The target was a 2'-5' RNA ligase from Actinomycetospora, or possibly one domain of it. Its site combined helices, strands and loops into a surface rich in arginine, with a few hydrophobic side chains and an acidic loop.

Target sequence: MDALAPTARRTMIAALVPEADPLVGAFRDELDPTARRGLGAHLTLVRPFVEPAALTAETVAALRRTVAGVPAFDCTFRELRWFSDRVLWLAPDVVAGFREIADRVRAGFPELPAEERELVPHLTVGLRRAAPVEALRAAAAAIAPRLPLTVRVDRVALMVRTETWDVAAEAPLGVSPSGPSGQGSPGSP

The starting design was a three-helix minibinder of 66 residues: MEEKYQKTFEKLLKELKELAEKGEDTDNIILDLEEFFIGLDSNDIPGANEAHDEYEAYVKYLEAQQ

This is the structural model for those sequences.
């Protein structure tokens, strides 16, 4: 009944990647305007999500049910890529888990705008609009030798924007019965 | 550019111009436009560059007004 974030102007569903912040955070602070609004390293999965006035406890419960069927998965960022000459991003080595989350959320929330473009999951480092391209190239050169970065994607965040981006709720993914917890050996090149 | 994407661009750009003319916060609409262009570029949608040139010219105009 009552809206959870009545003064919010935007909502989205994201996978937050705090493990990337030591690698990219200082660059994002300079190169990505969303970092100045409190949004840490992330991959956007569904934007927009529901209207802020429609964001209720029932919305959160529905989101949690919706994504619980997606098994948690590992994701390795091995390289930097560009969309055109405009956006520098870290490329995950898998797309399927991210696309499954986005597809399920859109199916579970049919009021969302239709989206025919396929999700290309990306962790933004910087935008040419926000910084000279030379700064983006310098960031790419500084980050590349510190890859790969492997993380486990085991939840999504419902993000709301007022003055800053804030987490309104988290929604766990499904457990992975044979996941890397029994085989965890990060650090291979 | 396919008409559905052209209409979306025109709506977003109009909203940006309206907020800017009122002196209101443009951060959210600019992020909407940036994400819109990411979707076009990542899917190789033809005709996006002319729209982006128009959008970029307007943002540069706003920056020059400061």
């Amino acid at each position: 009944m009552d809206a959870l974030a009545p003064t919010a102007r935007r909502t989205m569903i994201a996978a937050l990647v705090p493990e990337a912040d030591p690698l990219v955070g200082a660059f994002r602070d300079e190169l990505d305007p969303t970092a100045r609004r409190g949004l840490g390293a992330h991959l956007t999965l569904v934007r927009p999500f529901v209207e802020p006035a429609a964001l209720t406890a029932e919305t959160v419960a529905a989101l949690r049910r919706t994504v619980a069927g997606v098994p948690a998965f590992d994701c390795t960022f091995r390289e930097l890529r560009w969309f055109s000459d405009r956006v520098l991003w870290l490329a995950p080595d898998v797309v399927a888990g991210f696309r499954e989350i986005a597809d399920r959320v859109r199916a579970g929330f049919p009021e969302l705008p239709a989206e025919e473009r396929e999700l290309v999951p990306h962790l933004t480092v910087g935008l040419r609009r926000a910084a000279p391209v030379e700064a983006l190239r310098a960031a790419a050169a500084a980050i590349a030798p510190r890859l790969p970065l492997t993380v486990r994607v085991d939840r999504v965040a419902l993000m709301v924007r007022t003055e800053t981006w804030d987490v309104a709720a988290e929604a766990p993914l499904g457990v992975s019965p044979s996941g890397p917890s029994g085989q965890g050996s990060p650090g291979s090149p | 550019m396919e008409e559905k994407y052209q209409k979306t661009f025109e709506k977003l750009l109009k909203e940006l111009k309206e907020l800017a003319e009122k002196g209101e916060d443009t951060d959210n609409i600019i992020l909407d436009l940036e994400e819109f262009f990411i979707g076009l570029d990542s899917n190789d949608i033809p005709g996006a560059n002319e729209a982006h040139d128009e959008y970029e010219a307007y943002v540069k105009y706003l920056e020059a007004q400061q």

Binder helix 2 lay across the site, from the target's Arg10, Arg47 and Arg161 to its Phe83 and Arg117, while helix 3 faced target Arg86, Arg128 and Arg129. All structures and binding effects were computed, not measured. Each variant was compared with the parent sequence, meaning the best design at that point.

Once the substitution of binder Asn28 to Lys was in the sequence, predicted affinity was lower. In helix 2, Asn28 had rested against target Arg10 and hydrogen-bonded to target Arg161. Lysine met the target's Arg9 instead, and the binder shifted, losing helix 1 contacts with target Glu116 and Arg117. A positive side chain probably sat poorly among these arginines.

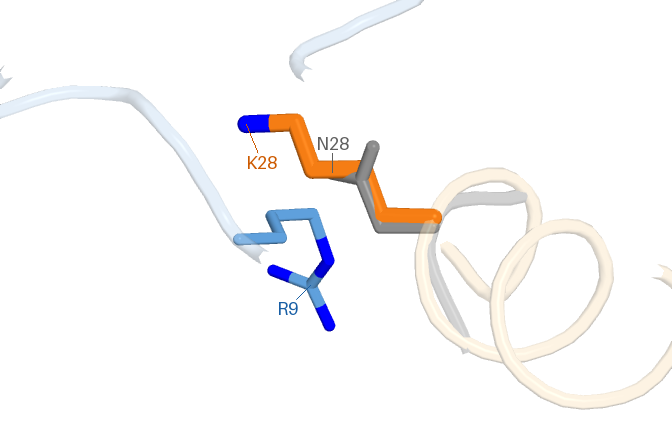
Binder Asn28 (gray) to Lys (orange) near target Arg9 (blue), with the old binder laid onto the new pose. Throughout, dashed lines are the polar contacts of just the one model drawn; a bond that most other predictions lack is treated as absent in the text.

Binder Glu56 to Arg, in helix 3, seemed not to matter for predicted binding. A salt bridge to target Arg128 gave way to a close approach of like charges, while binder Ile45 picked up a contact with target Arg117. Tolerance of the charge reversal suggested that this bridge contributed little.

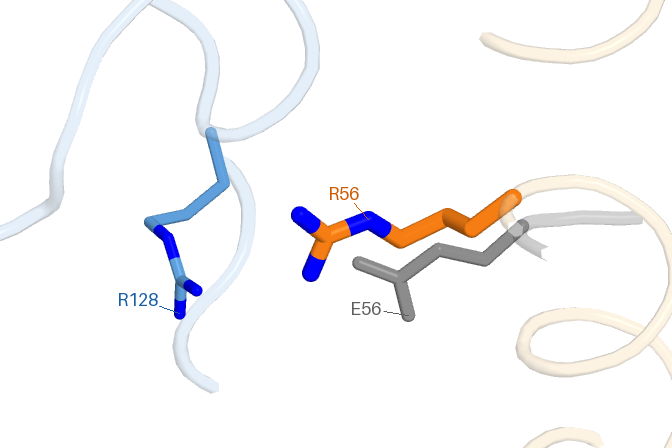
Binder Glu56 to Arg, beside target Arg128.

The short version for binder Glu56 to Asp: likely no change in modelled binding. The shorter acid paired with target Arg129 in place of Arg128, and binder Ile30 lost touch with Arg129. One ion pair apparently served as well as the other, and the parent sequence kept Glu56.

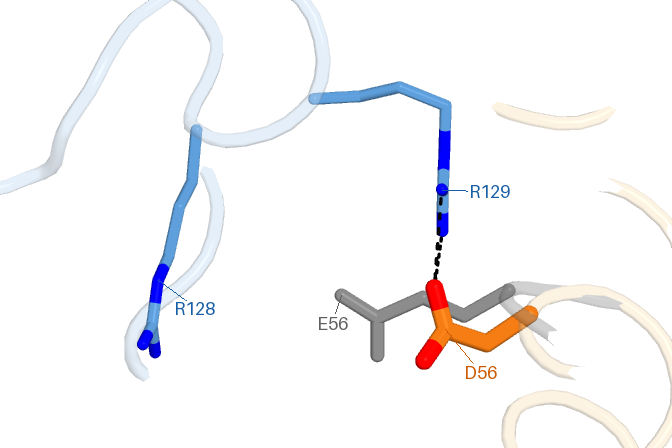
Binder Glu56 to Asp, with target Arg128 and Arg129.

When binder Ser42 to Ile was applied, binding was predicted to weaken sharply. This helix 2 serine had sat against target Phe83 and Val120. Isoleucine kept Val120 and reached target Trp89, but both it and binder Ile38 lost Phe83, and salt bridges to target Arg10 and Glu116 disappeared. The branched side chain may have been too bulky to let the helix settle.

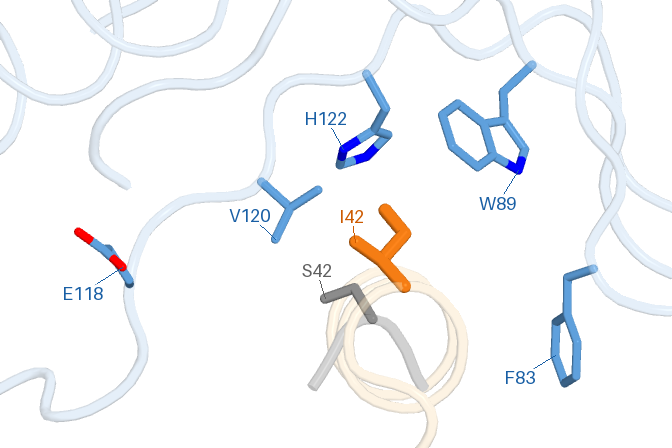
Binder Ser42 to Ile, among target Phe83, Trp89, Glu118, Val120 and His122.

Computationally, the binder carrying Ser42 to Asn bound far less favorably than the parent sequence. Asparagine touched target Val120 but not Phe83, and binder Tyr5 and Asn43 came away from target Arg117. With both a polar and a nonpolar replacement faring badly, size looked a likelier cause than polarity.

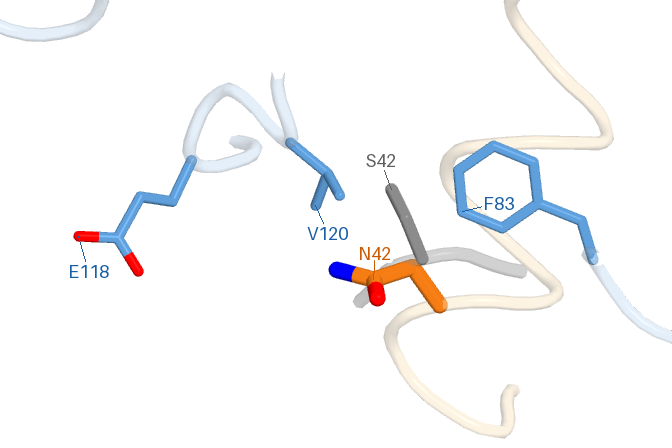
Binder Ser42 to Asn, with target Phe83, Glu118 and Val120.

With binder Asp25 to Ala in place, expected affinity fell. From the loop before helix 2, Asp25 had formed a salt bridge with target Arg161, whereas alanine made no lasting contact. Binder Glu2 also came near the like-charged target Glu116. Removing an acid from beside the arginine cluster was the simplest explanation.

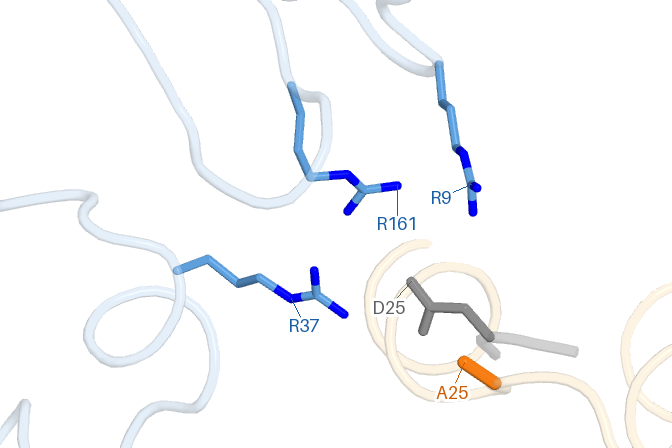
Binder Asp25 to Ala, near target Arg9, Arg37 and Arg161.

Binder Asp41 to Asn, in helix 2, seemed to hurt predicted binding. The aspartate's salt bridge to target Arg86 was lost, and the amide only grazed target Ser84, although binder Glu56 now paired with Arg86. Asparagine apparently gave up this position's hold on the arginine without offering another kind of contact in return.

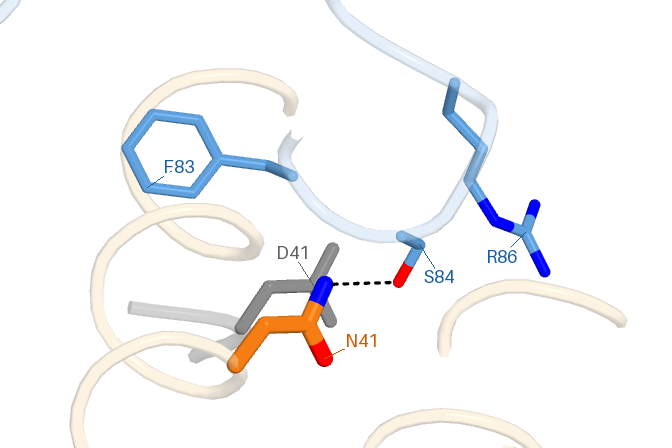
Binder Asp41 to Asn, with target Phe83, Ser84 and Arg86.

In short, binder Asn43 to Asp likely left modelled binding unchanged. At the end of helix 2, asparagine had leaned on target Arg117 and hydrogen-bonded to the backbone of target Glu118. Aspartate traded these for a salt bridge to Arg117, while binder Lys4 lost its bridge to target Glu116. Gains and losses may have cancelled, and the substitution was not kept.

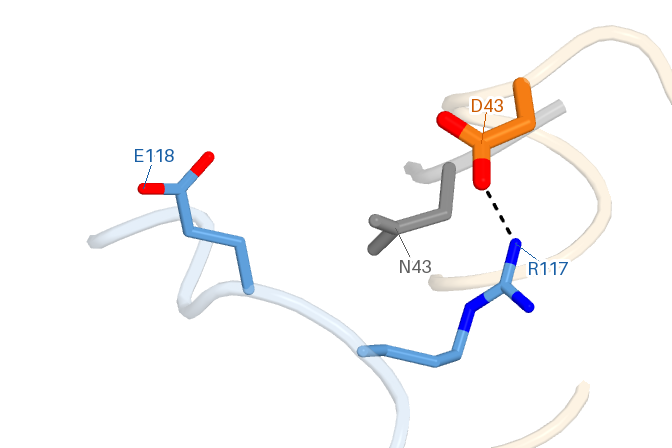
Binder Asn43 to Asp, beside target Arg117 and Glu118.

When binder Glu34 to Arg was introduced, the hold on the target was expected to weaken greatly. In the middle of helix 2, glutamate had lain against target Arg129 in a salt bridge. Arginine touched target Leu127 instead, and the binder moved, shedding contacts with the target's Glu116, Arg117 and Arg161. Repulsion from Arg129 plausibly drove the rearrangement.

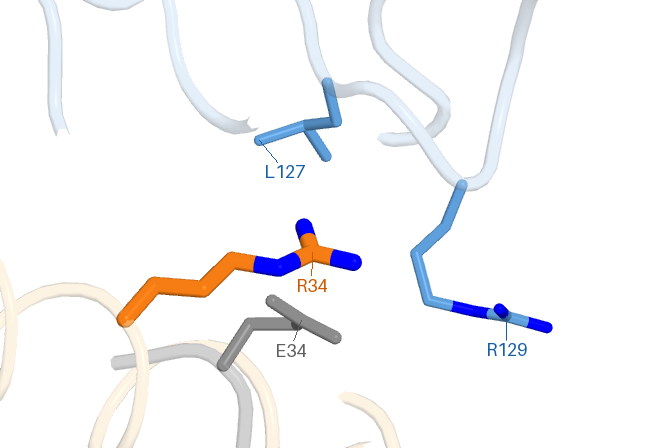
Binder Glu34 to Arg, with target Leu127 and Arg129.

In the calculations, the binder carrying Glu34 to Asp bound far more favorably than the parent sequence. Aspartate preserved the salt bridge to target Arg129 and also fitted against target Leu127. Elsewhere, binder Asp41 met target Phe83, binder Ile45 met target Arg117, and binder His52 hydrogen-bonded to target Arg128. An acid shorter by one methylene may have let the helices seat more closely without giving up the charge pair. This variant became the parent sequence.

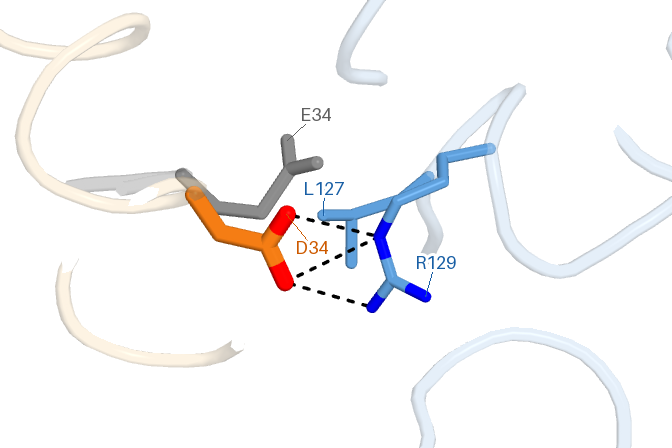
Binder Glu34 to Asp, with target Leu127 and Arg129.

Once binder Ala48 to Trp was added, predicted affinity dropped. The helix 3 alanine had scarcely reached target Arg86. Tryptophan lay against it, but the pose changed, and binder Asp27 lost its salt bridges to target Arg37 and Arg161. Making room for the large ring probably cost more than the new contacts returned.

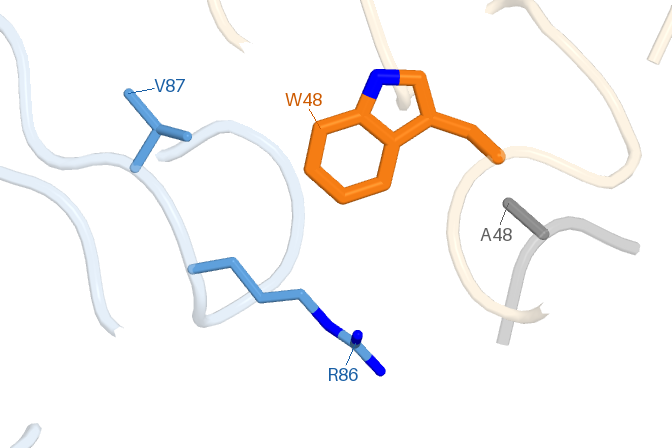
Binder Ala48 to Trp, near target Arg86 and Val87.

Binder Asp34 to Tyr appeared to hurt computed binding severely. The ring contacted target Val87 and Leu127, but the salt bridge to target Arg129 was gone, as was the one between binder Asp27 and target Arg161. Together with the arginine variant at this position, this suggested that contact with Leu127 could not stand in for a negative charge.

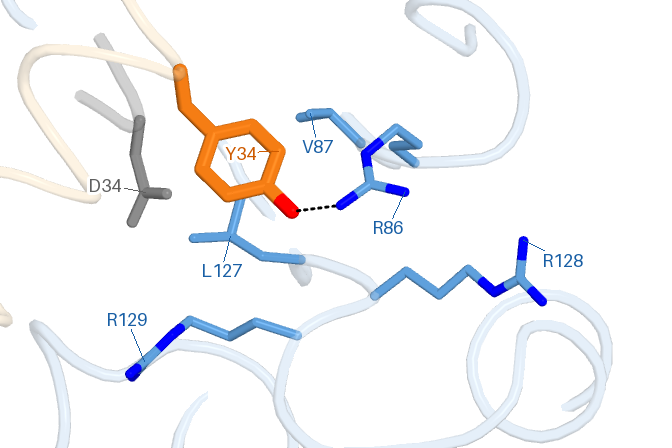
Binder Asp34 to Tyr, among target Arg86, Val87, Leu127, Arg128 and Arg129.

The short version for binder Asn49 to Ser: probably no change in predicted binding. From helix 3, either side chain hydrogen-bonded to target Arg86, which may be why the exchange was tolerated despite some reshuffling of contacts along helix 2. Asn49 stayed in the parent sequence.

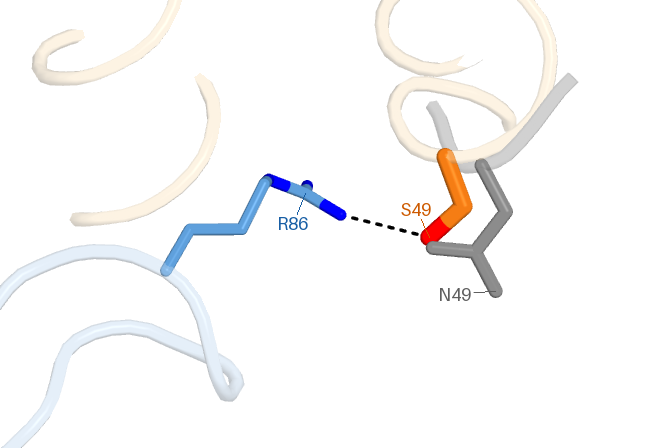
Binder Asn49 to Ser, beside target Arg86.

When binder Leu40 to Glu was applied, binding was predicted to weaken. Both side chains only brushed target Arg117 from helix 2, so their direct contacts did not explain the result. Elsewhere, the binder gained contacts with target Arg9 and Arg161, while its Tyr5, Glu35 and Asp41 parted from target Arg117, Arg47 and Phe83, respectively.

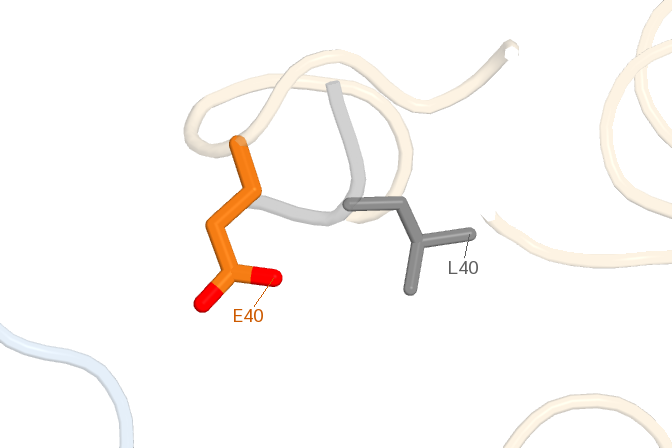
Binder Leu40 to Glu, with the old binder laid onto the new pose and no target residue near enough to draw.

Computationally, the binder carrying Asp41 to Leu bound more favorably than the parent sequence. Aspartate had touched target Phe83 and Ser84 and formed a salt bridge with target Arg86, whereas leucine simply lay against Arg86. Farther along the helix, binder Leu31 gained contacts with target Pro33 and Arg37, and binder Asn28 hydrogen-bonded to Arg37, though binder Asp27 lost its salt bridges. Arginine has a hydrocarbon stem as well as a charged tip, so leucine may have supplied a nonpolar contact that asparagine could not, although the two were tried on different parents. Leu41 was carried forward alongside Asp34.

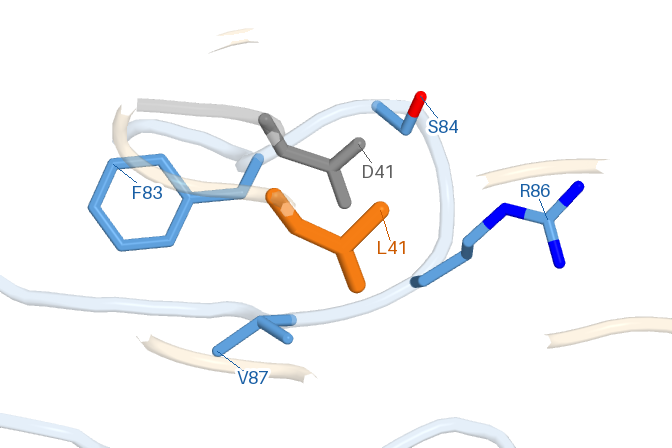
Binder Asp41 to Leu, with target Phe83, Ser84, Arg86 and Val87.

With binder Ser42 to Val in the sequence, computed affinity was lower. In this parent, serine touched only target Phe83. Valine added target Val120 and His122, but neighboring binder Asn43 lost its hydrogen bond to the backbone of target Glu118. Extra bulk here again seemed to disturb the surrounding fit, even though it reached more of the target.

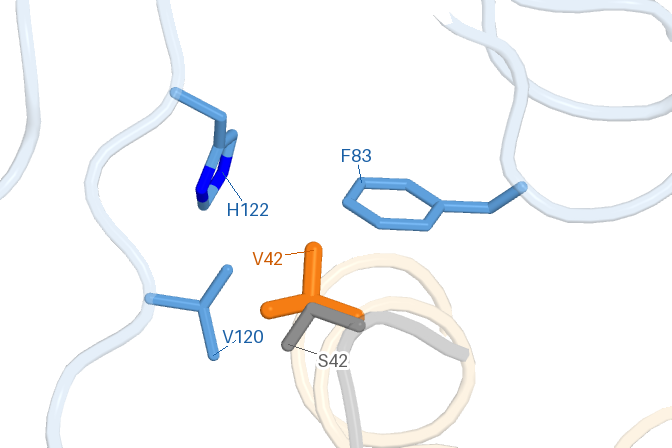
Binder Ser42 to Val, among target Phe83, Val120 and His122.

Binder Tyr55 to Phe, in helix 3, seemed to make no difference to modelled binding. Removing the hydroxyl removed a hydrogen bond to target Arg129, but the ring still rested on that arginine. The hydrogen bond was apparently dispensable, and the parent sequence stayed as it was.

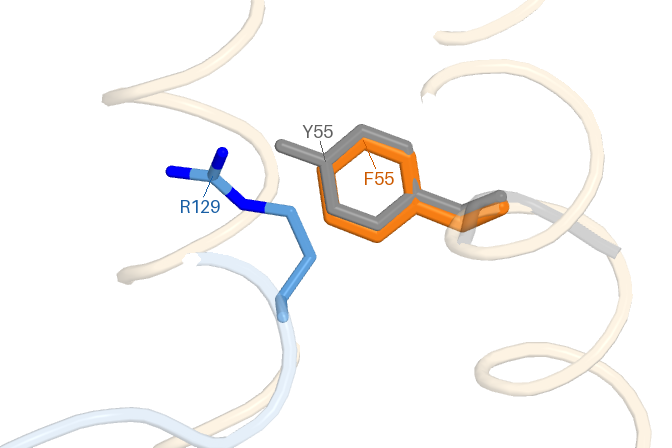
Binder Tyr55 to Phe, beside target Arg129.

In brief, binder Leu40 to Arg likely left predicted binding where it was. Where leucine had only skimmed target Arg117, arginine reached target Glu115 and formed a salt bridge. Binder Glu2 also paired with Arg117, but binder Tyr5 and the backbone of binder Gly39 lost their contacts with it. The new ion pairs may only have offset those losses, and Leu40 was retained.

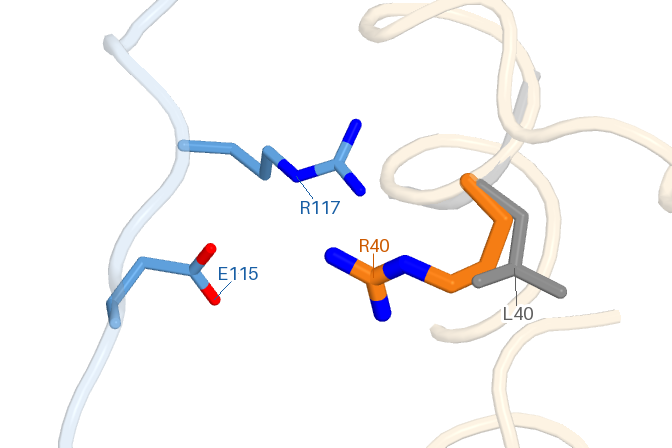
Binder Leu40 to Arg, with target Glu115 and Arg117.

The best design overall carried Glu34 to Asp and Asp41 to Leu. It was predicted to bind far better than the starting design, and its interface was modelled with confidence.

Final sequence: MEEKYQKTFEKLLKELKELAEKGEDTDNIILDLDEFFIGLLSNDIPGANEAHDEYEAYVKYLEAQQ

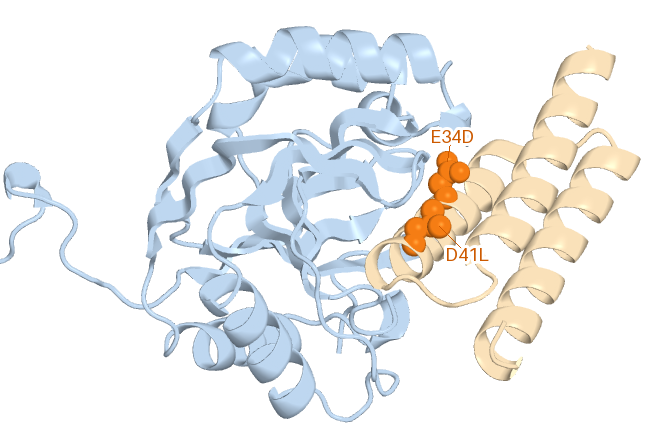
The whole final complex, with the target pale blue, the binder pale orange, and the substituted binder side chains Asp34 and Leu41 as orange spheres.

For this target, the predictions favored a binder whose helix 2 met the arginines with well-placed acids and fitted closely over the hydrophobic residues between them. The strongest preferences were for a short acid at binder position 34, paired with target Arg129 next to Leu127, and for a small serine at binder position 42, against target Phe83. At binder position 41, leucine against target Arg86 ranked above aspartate, and asparagine below it. Near the target's Arg161, binder Asp25 and Asn28 were each preferred to the replacement tried. Binder positions 43, 49, 55 and 56 contacted the target but tolerated the substitutions made there.

The predictions disfavored losing the acid at binder position 34 or 25, enlarging position 42, and placing lysine at 28, glutamate at 40 or a bulky ring at 48. An added contact was no guarantee of better predicted binding, so each substitution was best judged by what it did to the whole interface.